# Mutations in a minibinder against a Peptostreptococcaceae DUF1659 domain-containing protein

Target sequence: MATVFKNNSSLKLQFDKGLGTDGKAVIGSKTFANLKVDALADDILAVANAIAGLQKHDLYEVLKLDSSSIS

Starting binder: MSKSIAILAIIAFILKIALSDDDFEDDDDYDLKEILKIAKDADKELDEEEFLKAFEEFKKEYSNEDLKDLEKKKGGLQIVRNIIKVKKLVKKIA

In silico complex, binder last:
């Protein structure tokens, strides 16, 4: 019988760093551990936008990364 | 009284995370609980003027071209406002 353990989530912010030497978009990211599994999207976005305003690249995407351990 | 020190610590921690180089990293862990811990240590009676003073003091010790570029682009007041937002709101998601 398999067991599922939900981990805390992660918040990932992706930033548009412009074009690389090959003409393709370069995306940077910052990942923050210990996001509440049930955090509200509005609250997540508000924090993400505030952090994004503290660096020069445009915020490309905000991701909530969920994971579970299966054993 | 350690009001100025607590504000300076929040500014330093949040800006170091926001300005860190993230090129080609696997998903390195920054930790929302660490941000929350520092945010909780700050005095609950915070206003923009005290943060702006602390930001000016931080700039004296932290000479960084990325910070200079950010200030030219966004302005010191907006930087301070975003730091205050992170401090106020991180408890809702961490």
């Amino acid at each position: 019988m398999a067991t599922v353990f939900k981990n805390n989530s992660s918040l990932k912010l992706q930033f548009d760093k412009g074009l690389g030497t090959d003409g393709k978009a370069v995306i940077g990211s910052k990942t923050f551990a210990n996001l509440k599994v049930d955090a509200l999207a509005d609250d997540i976005l508000a924090v993400a936008n505030a952090i994004a305003g503290l660096q020069k690249h445009d915020l490309y995407e905000v991701l909530k990364l969920d994971s579970s351990s299966i054993s | 009284m350690s009001k100025s020190i607590a504000i300076l610590a929040i500014i330093a921690f949040i800006l170091k995370i926001a300005l860190s180089d993230d090129d080609f990293e696997d998903d390195d862990d920054y930790d929302l609980k660490e941000i929350l811990k520092i945010a909780k240590d700050a005095d609950k009676e915070l206003d923009e003027e005290e943060f702006l003073k602390a930001f000016e003091e931080f700039k004296k010790e932290y000479s960084n071209e990325d910070l200079k570029d950010l200030e030219k682009k966004k302005g010191g007041l907006q930087i301070v406002r975003n730091i205050i937002k992170v401090k106020k709101l991180v408890k809702k998601i961490a």

All complexes were modeled, and every binding outcome is a prediction drawn from them rather than a measurement.

## I14L/L32R

With I14L/L32R, predicted binding came out weaker than for the starting design, which remained the template. Leu32, in binder helix 2, had rested against target Phe32 and Leu35 and formed a backbone hydrogen bond with Ala33. Arginine lost these interactions, probably because its charge suited the nonpolar patch poorly, and binder Tyr30 also lost much of its hold. Binder position 14 only grazed the target with either side chain.

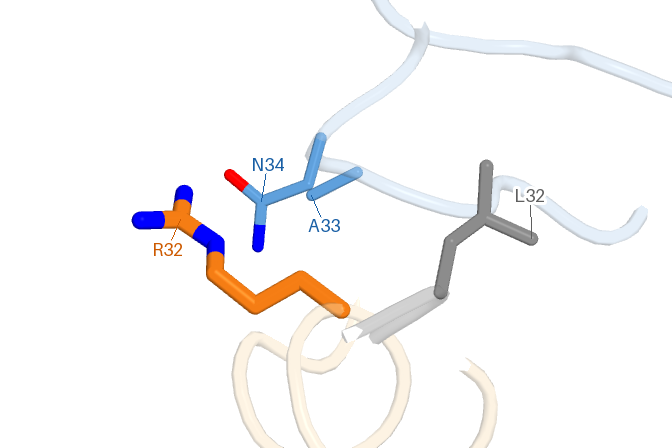
L32R near target Ala33 and Asn34, with the old binder overlaid on the new pose (old side chain gray, new orange, target blue). In every panel, a dashed line is a polar contact in that particular model; the text follows the consensus of the predictions, so the two can differ.

## L19Q/L89T

Against the template, L19Q/L89T was predicted to make a better binder, and it became the new template. In binder helix 1, Gln19 replaced a marginal leucine contact with a hydrogen bond to the backbone of target Leu54. In helix 5, Thr89 met target Asp43 and Val47 instead of Ala46, plausibly suiting that partly polar surface. Neither mutation was tested alone.

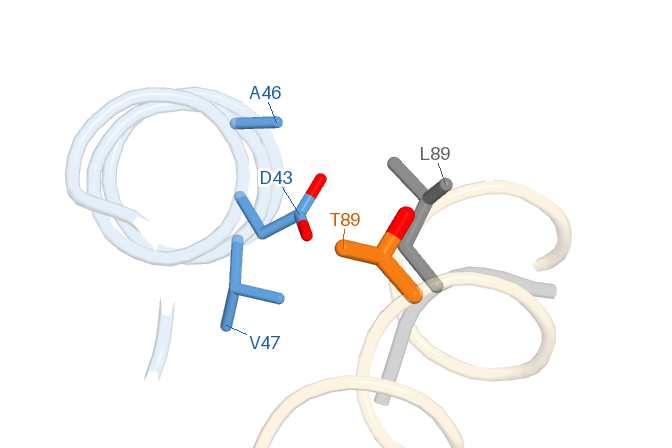
L89T with target Asp43, Ala46 and Val47.

## D22Q/Y30W/L32I/K92W

Here D22Q/Y30W/L32I/K92W sharply lowered predicted binding. The mutant could not be placed reliably on the target, so its contacts were unknown. In the template, binder Tyr30 and Leu32 had paired with the backbone of the target strand around Phe32, and Lys92 had lain against target Asp43. Disturbing several such anchors together may have been too much.

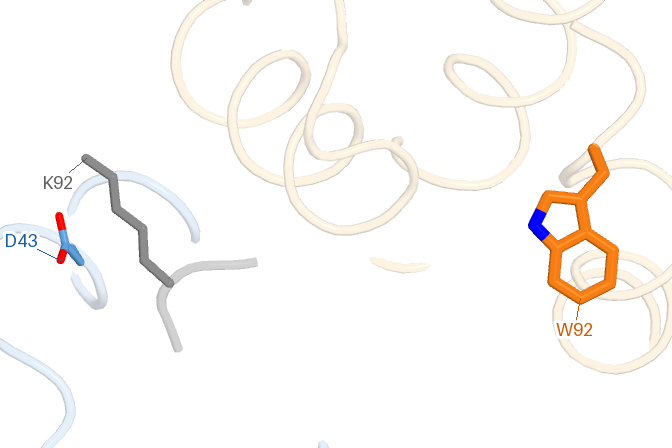
K92W and target Asp43, with the mutant overlaid on the template's pose.

## D22E/L77E

With D22E/L77E, modeled binding was about equal to that of the template, which was retained. Binder loop residue 22 traded a faint contact with target Lys17 for equally faint ones with Ser29 and Lys30. Binder position 77 stayed off the interface.

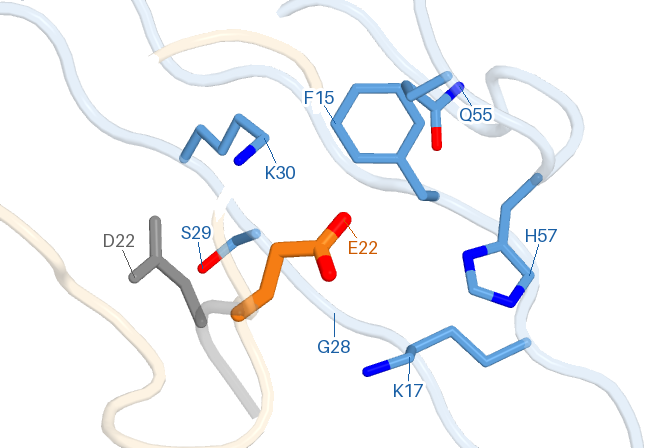
D22E with target Lys17, Ser29, Lys30 and nearby residues.

## L15W/S20Y/I83W/A94D

Relative to the template, L15W/S20Y/I83W/A94D was predicted to be a much poorer binder. Binder Leu15 and Ile83 had both pressed against target Leu54, but Trp15 disengaged and Trp83 only brushed it, suggesting too little room for large rings. Binder Tyr20 reached target Lys17 and His57 while giving up serine's hydrogen bond with Lys30. Binder Ala18 and Gln19 also lost Leu54, and the C-terminal Asp94 remained peripheral.

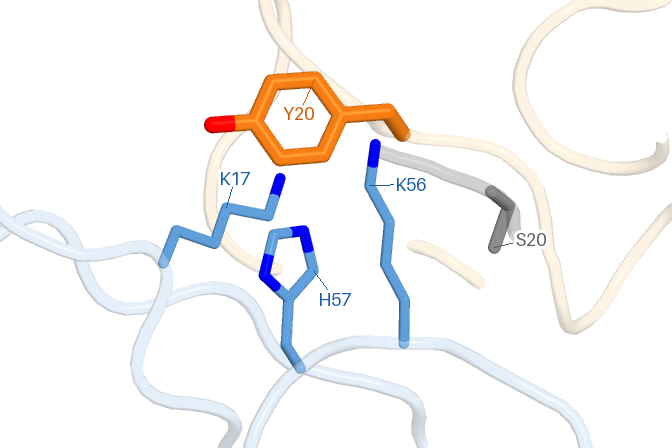
S20Y with target Lys17, Lys56 and His57, the old binder overlaid on the new pose.

## A18I/D28W

The A18I/D28W mutations lowered predicted binding. Binder Ala18 had touched target Leu54, and isoleucine extended to Ile51 and Gln55 as well. Trp28, in a binder loop, lost a faint contact with target Thr31. The contacts did not clearly explain the decline, although the branched isoleucine may have crowded a site suited to alanine.

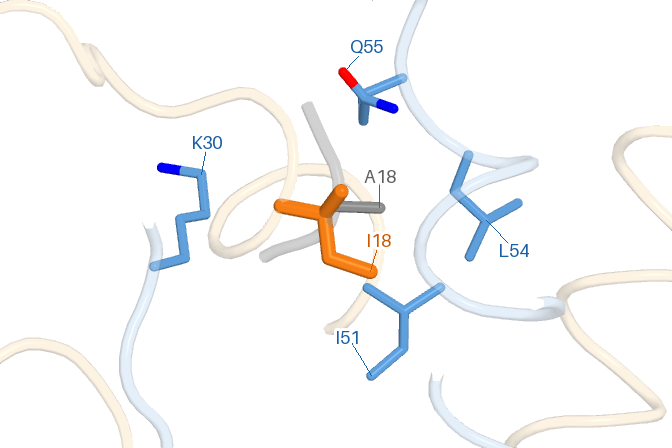
A18I with target Lys30, Ile51, Leu54 and Gln55.

## Q19L/D22E/D28E/D47S

With Q19L/D22E/D28E/D47S, computed binding roughly matched the template, which stayed in place. Restoring binder Leu19 removed the hydrogen bond to target Leu54, so that bond appeared dispensable in this combination. The other mutations lay in binder loops with little or no target contact.

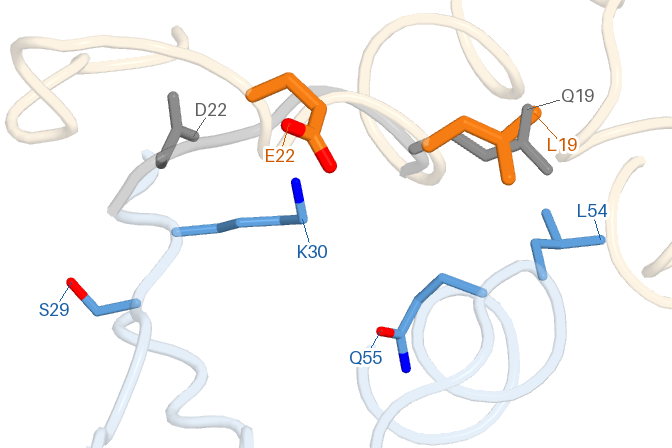
Q19L/D22E with target Ser29, Lys30, Leu54 and Gln55.

## L15F/D28N

Compared with the template, L15F/D28N was expected to bind less well. Binder Phe15 only skimmed target Leu54, where leucine had fitted closely, while binder position 28 kept its faint contact with target Thr31. As with tryptophan, an aromatic ring at position 15 seemed a poor substitute for leucine.

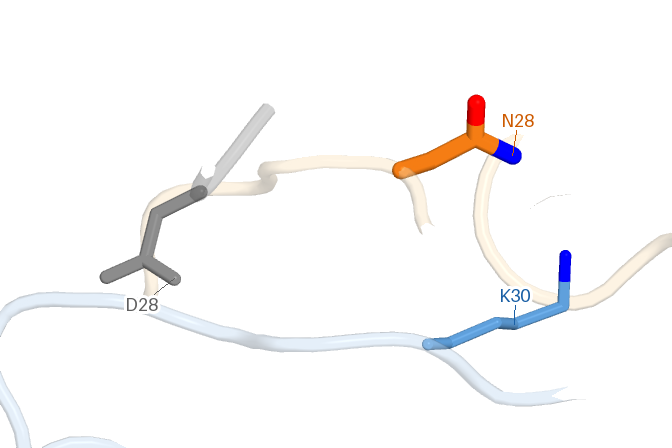
D28N near target Lys30, with the old binder overlaid on the new pose.

## D23N/D28S

Here D23N/D28S kept predicted binding steady, and the template was unchanged. Binder Asn23 lost a slight contact with target Lys17, and Ser28 grazed target Thr31 as aspartate had. Neither loop charge appeared to matter much.

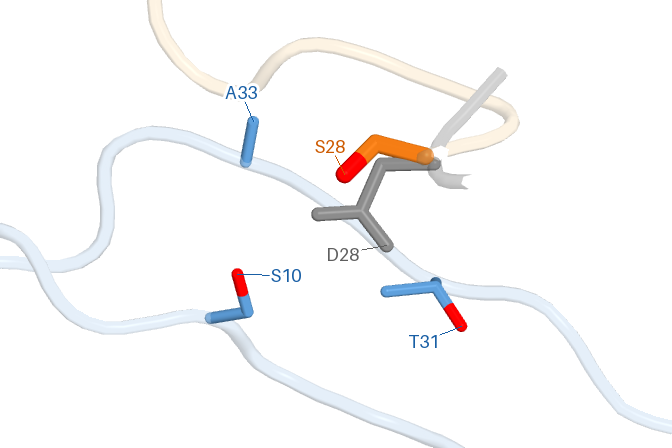
D28S with target Ser10, Thr31 and Ala33.

## I17D/S20D

With I17D/S20D, predicted binding fell below that of the template. Ile17, in binder helix 1, had covered target Phe32 and made a backbone hydrogen bond with Lys30. Asp17 formed a salt bridge with Lys30 instead, Asp20 lost serine's bond to that lysine, and binder Ala18 and Gln19 released target Leu54. The ion pair apparently could not repay the lost nonpolar contact and hydrogen bonds.

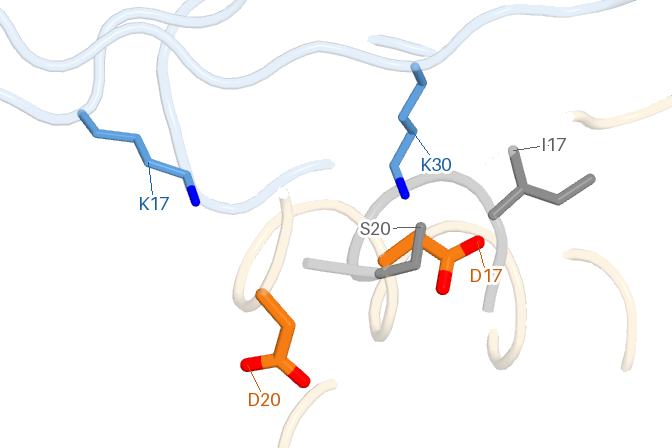
I17D/S20D with target Lys17 and Lys30, the old binder overlaid on the new pose.

## S20N/I83V/K92A/A94G

Against the template, S20N/I83V/K92A/A94G was predicted to leave a far poorer binder. Binder Asn20 lost the hydrogen bond with target Lys30, and the helix 1 residues Leu15, Ile17 and Gln19 lost contacts with target Leu54 or Phe32. Binder Val83 and Ala92 still reached target Leu54 and Asp43, respectively, and Gly94 stayed marginal. Loosening of helix 1 was a plausible cause, but no single mutation could be blamed.

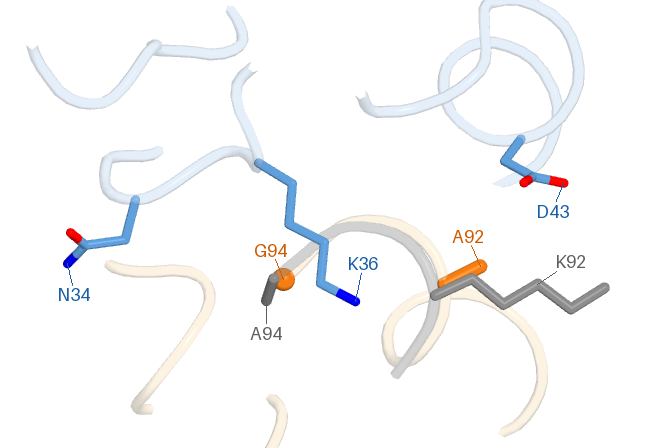
K92A/A94G with target Asn34, Lys36 and Asp43.

## I35V/I79F

The I35V/I79F mutations greatly reduced modeled binding. Shortening Ile35 in binder helix 2 removed its contact with target Phe32. Phe79, in helix 5, still met target Leu54, though its bulk may have strained the fit. New polar contacts from binder Asp26 and Asp28 to target Ser29 and Lys30 evidently did not compensate.

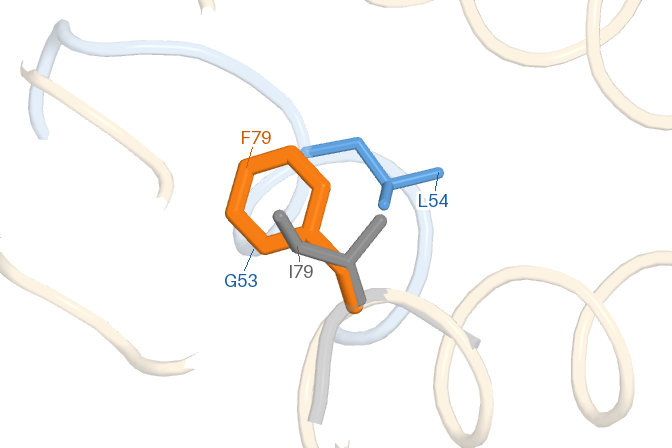
I79F with target Gly53 and Leu54.

## I17D/T89I

With I17D/T89I, predicted binding was weaker than for the template. Binder Asp17 left target Phe32 and Lys30 for Gln55 and His57, and binder Ala18 and Gln19 again lost target Leu54. Binder Ile89 kept threonine's partners and added target Ala46. Both mutants carrying Asp17 thus fared worse, suggesting that the position needed a nonpolar side chain.

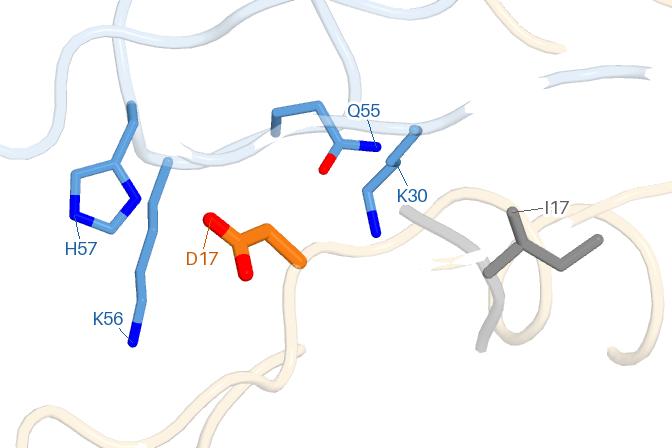
I17D with target Lys30, Gln55, Lys56 and His57, the old binder overlaid on the new pose.

## D29E/D31N

Relative to the template, D29E/D31N was predicted to leave binding essentially unchanged, and it was not carried forward. In the binder loop before helix 2, Glu29 remained marginal and Asn31 preserved aspartate's hydrogen bond to target Asn34. That bond apparently required no charge.

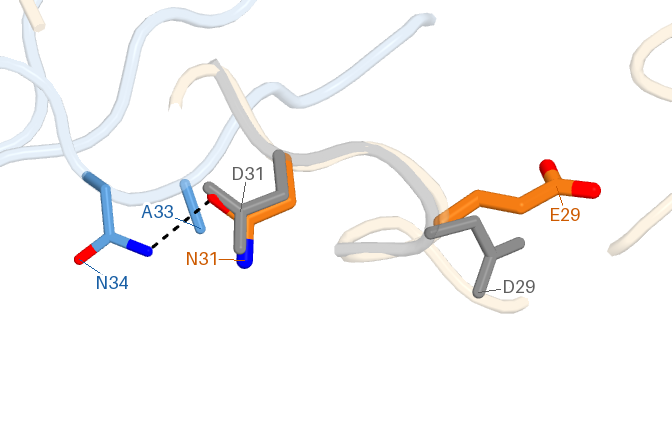
D29E/D31N with target Ala33 and Asn34.

## L32F/N82Q

Here L32F/N82Q held computed binding about level, and the template was kept. Binder Phe32 retained all of leucine's interactions and added target Leu11 and Asn34, so this site accommodated a ring. Binder Gln82 still touched target Leu54 but lost Ala50 and the hydrogen bond to the Gly53 backbone. A gain and a loss may have cancelled.

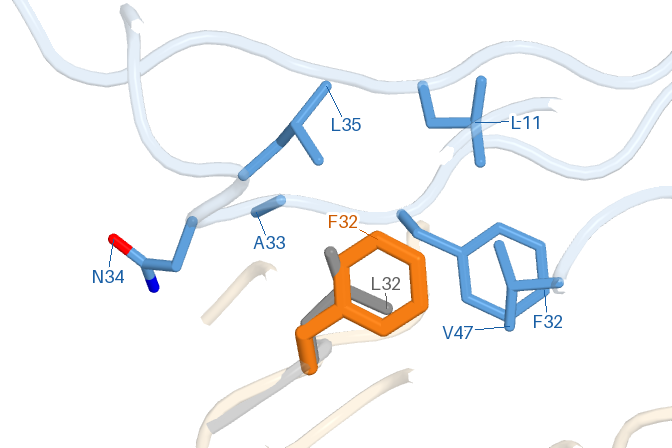
L32F with target Leu11, Phe32, Ala33, Asn34, Leu35 and Val47.

## I17Y/I35F/D66S/V86F

With I17Y/I35F/D66S/V86F, predicted binding came out far weaker than for the template. Binder Tyr17 lost target Phe32 and the hydrogen bond with Lys30, and Ser66, in helix 4, lost aspartate's salt bridge with target Lys56. Binder Phe35 still met target Phe32, while Phe86 shifted from target Ala50 to Val47 and Ile51. The added rings may have overfilled the interface, though their effects were not separated from the lost charge.

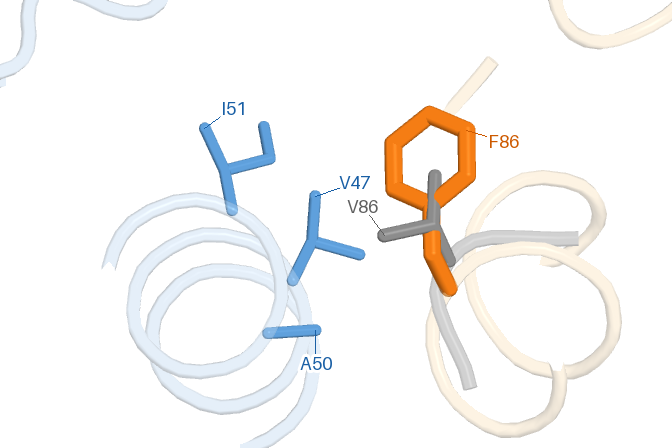
V86F with target Val47, Ala50 and Ile51.

## D22E/F24I/K73R/V90I

Against the template, D22E/F24I/K73R/V90I was predicted to make a better binder, and it was adopted. Binder residue 22, previously marginal, now lay against target Phe15, Gly28, Ser29 and Lys30, with a salt bridge to Lys17 and a hydrogen bond to His57. Binder Asp23 paired with the backbone of target Ser29. Binder Arg73 gained contact with target Lys56, whereas Ile24 and Ile90 only grazed the target. Glu22 had made no such network in earlier mutants, so its engagement probably depended on the accompanying mutations, perhaps the nearby F24I.

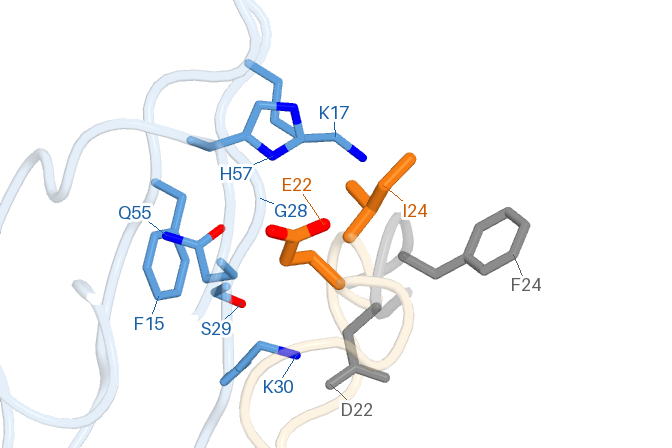
D22E/F24I with target Phe15, Lys17, Ser29, Lys30, His57 and nearby residues.

## The resulting design and the target's preferences

The best design carried L19Q/D22E/F24I/K73R/L89T/V90I. It had a confidently modeled interface and was predicted to bind better than the starting design.

Final binder: MSKSIAILAIIAFILKIAQSDEDIEDDDDYDLKEILKIAKDADKELDEEEFLKAFEEFKKEYSNEDLKDLEKRKGGLQIVRNIIKVKKTIKKIA

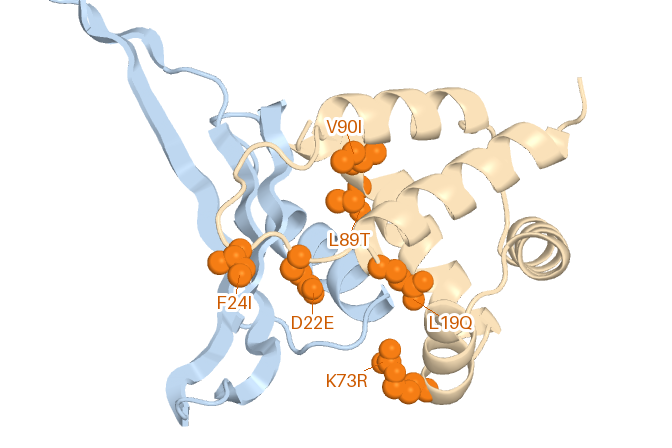
The final complex, with the target pale blue, the binder pale orange and the mutated side chains as orange spheres.

The predictions favored close nonpolar packing around target Leu54 and Phe32, although the evidence came from combined mutations. Binder Leu15, Ala18 and Ile79 surrounded Leu54, while Ile17, Tyr30, Leu32 and Ile35 covered Phe32. Leucine or phenylalanine served at binder position 32. Binder Ile93, never varied, lay against target Leu35, Ile44 and Val47.

Polar contacts bordered these patches. The models favored keeping binder Ser20 at target Lys30 and the backbone pairing of binder Tyr30 and Leu32 with the target strand. The improved mutants added Gln19 with Thr89, then Glu22 with Ile24, Arg73 and Ile90, the glutamate reaching target Lys17 and His57 only in that combination. Conservative or small polar replacements were tolerated at binder positions 23, 28, 29 and 31.

The predictions argued against a charge at binder position 17 or 32, replacing Ser20, shortening Ile35, and larger side chains at positions 15, 17, 18, 79, 83 and 86. Added contacts did not reliably improve predicted binding, particularly when the fit around target Leu54 or Phe32 loosened.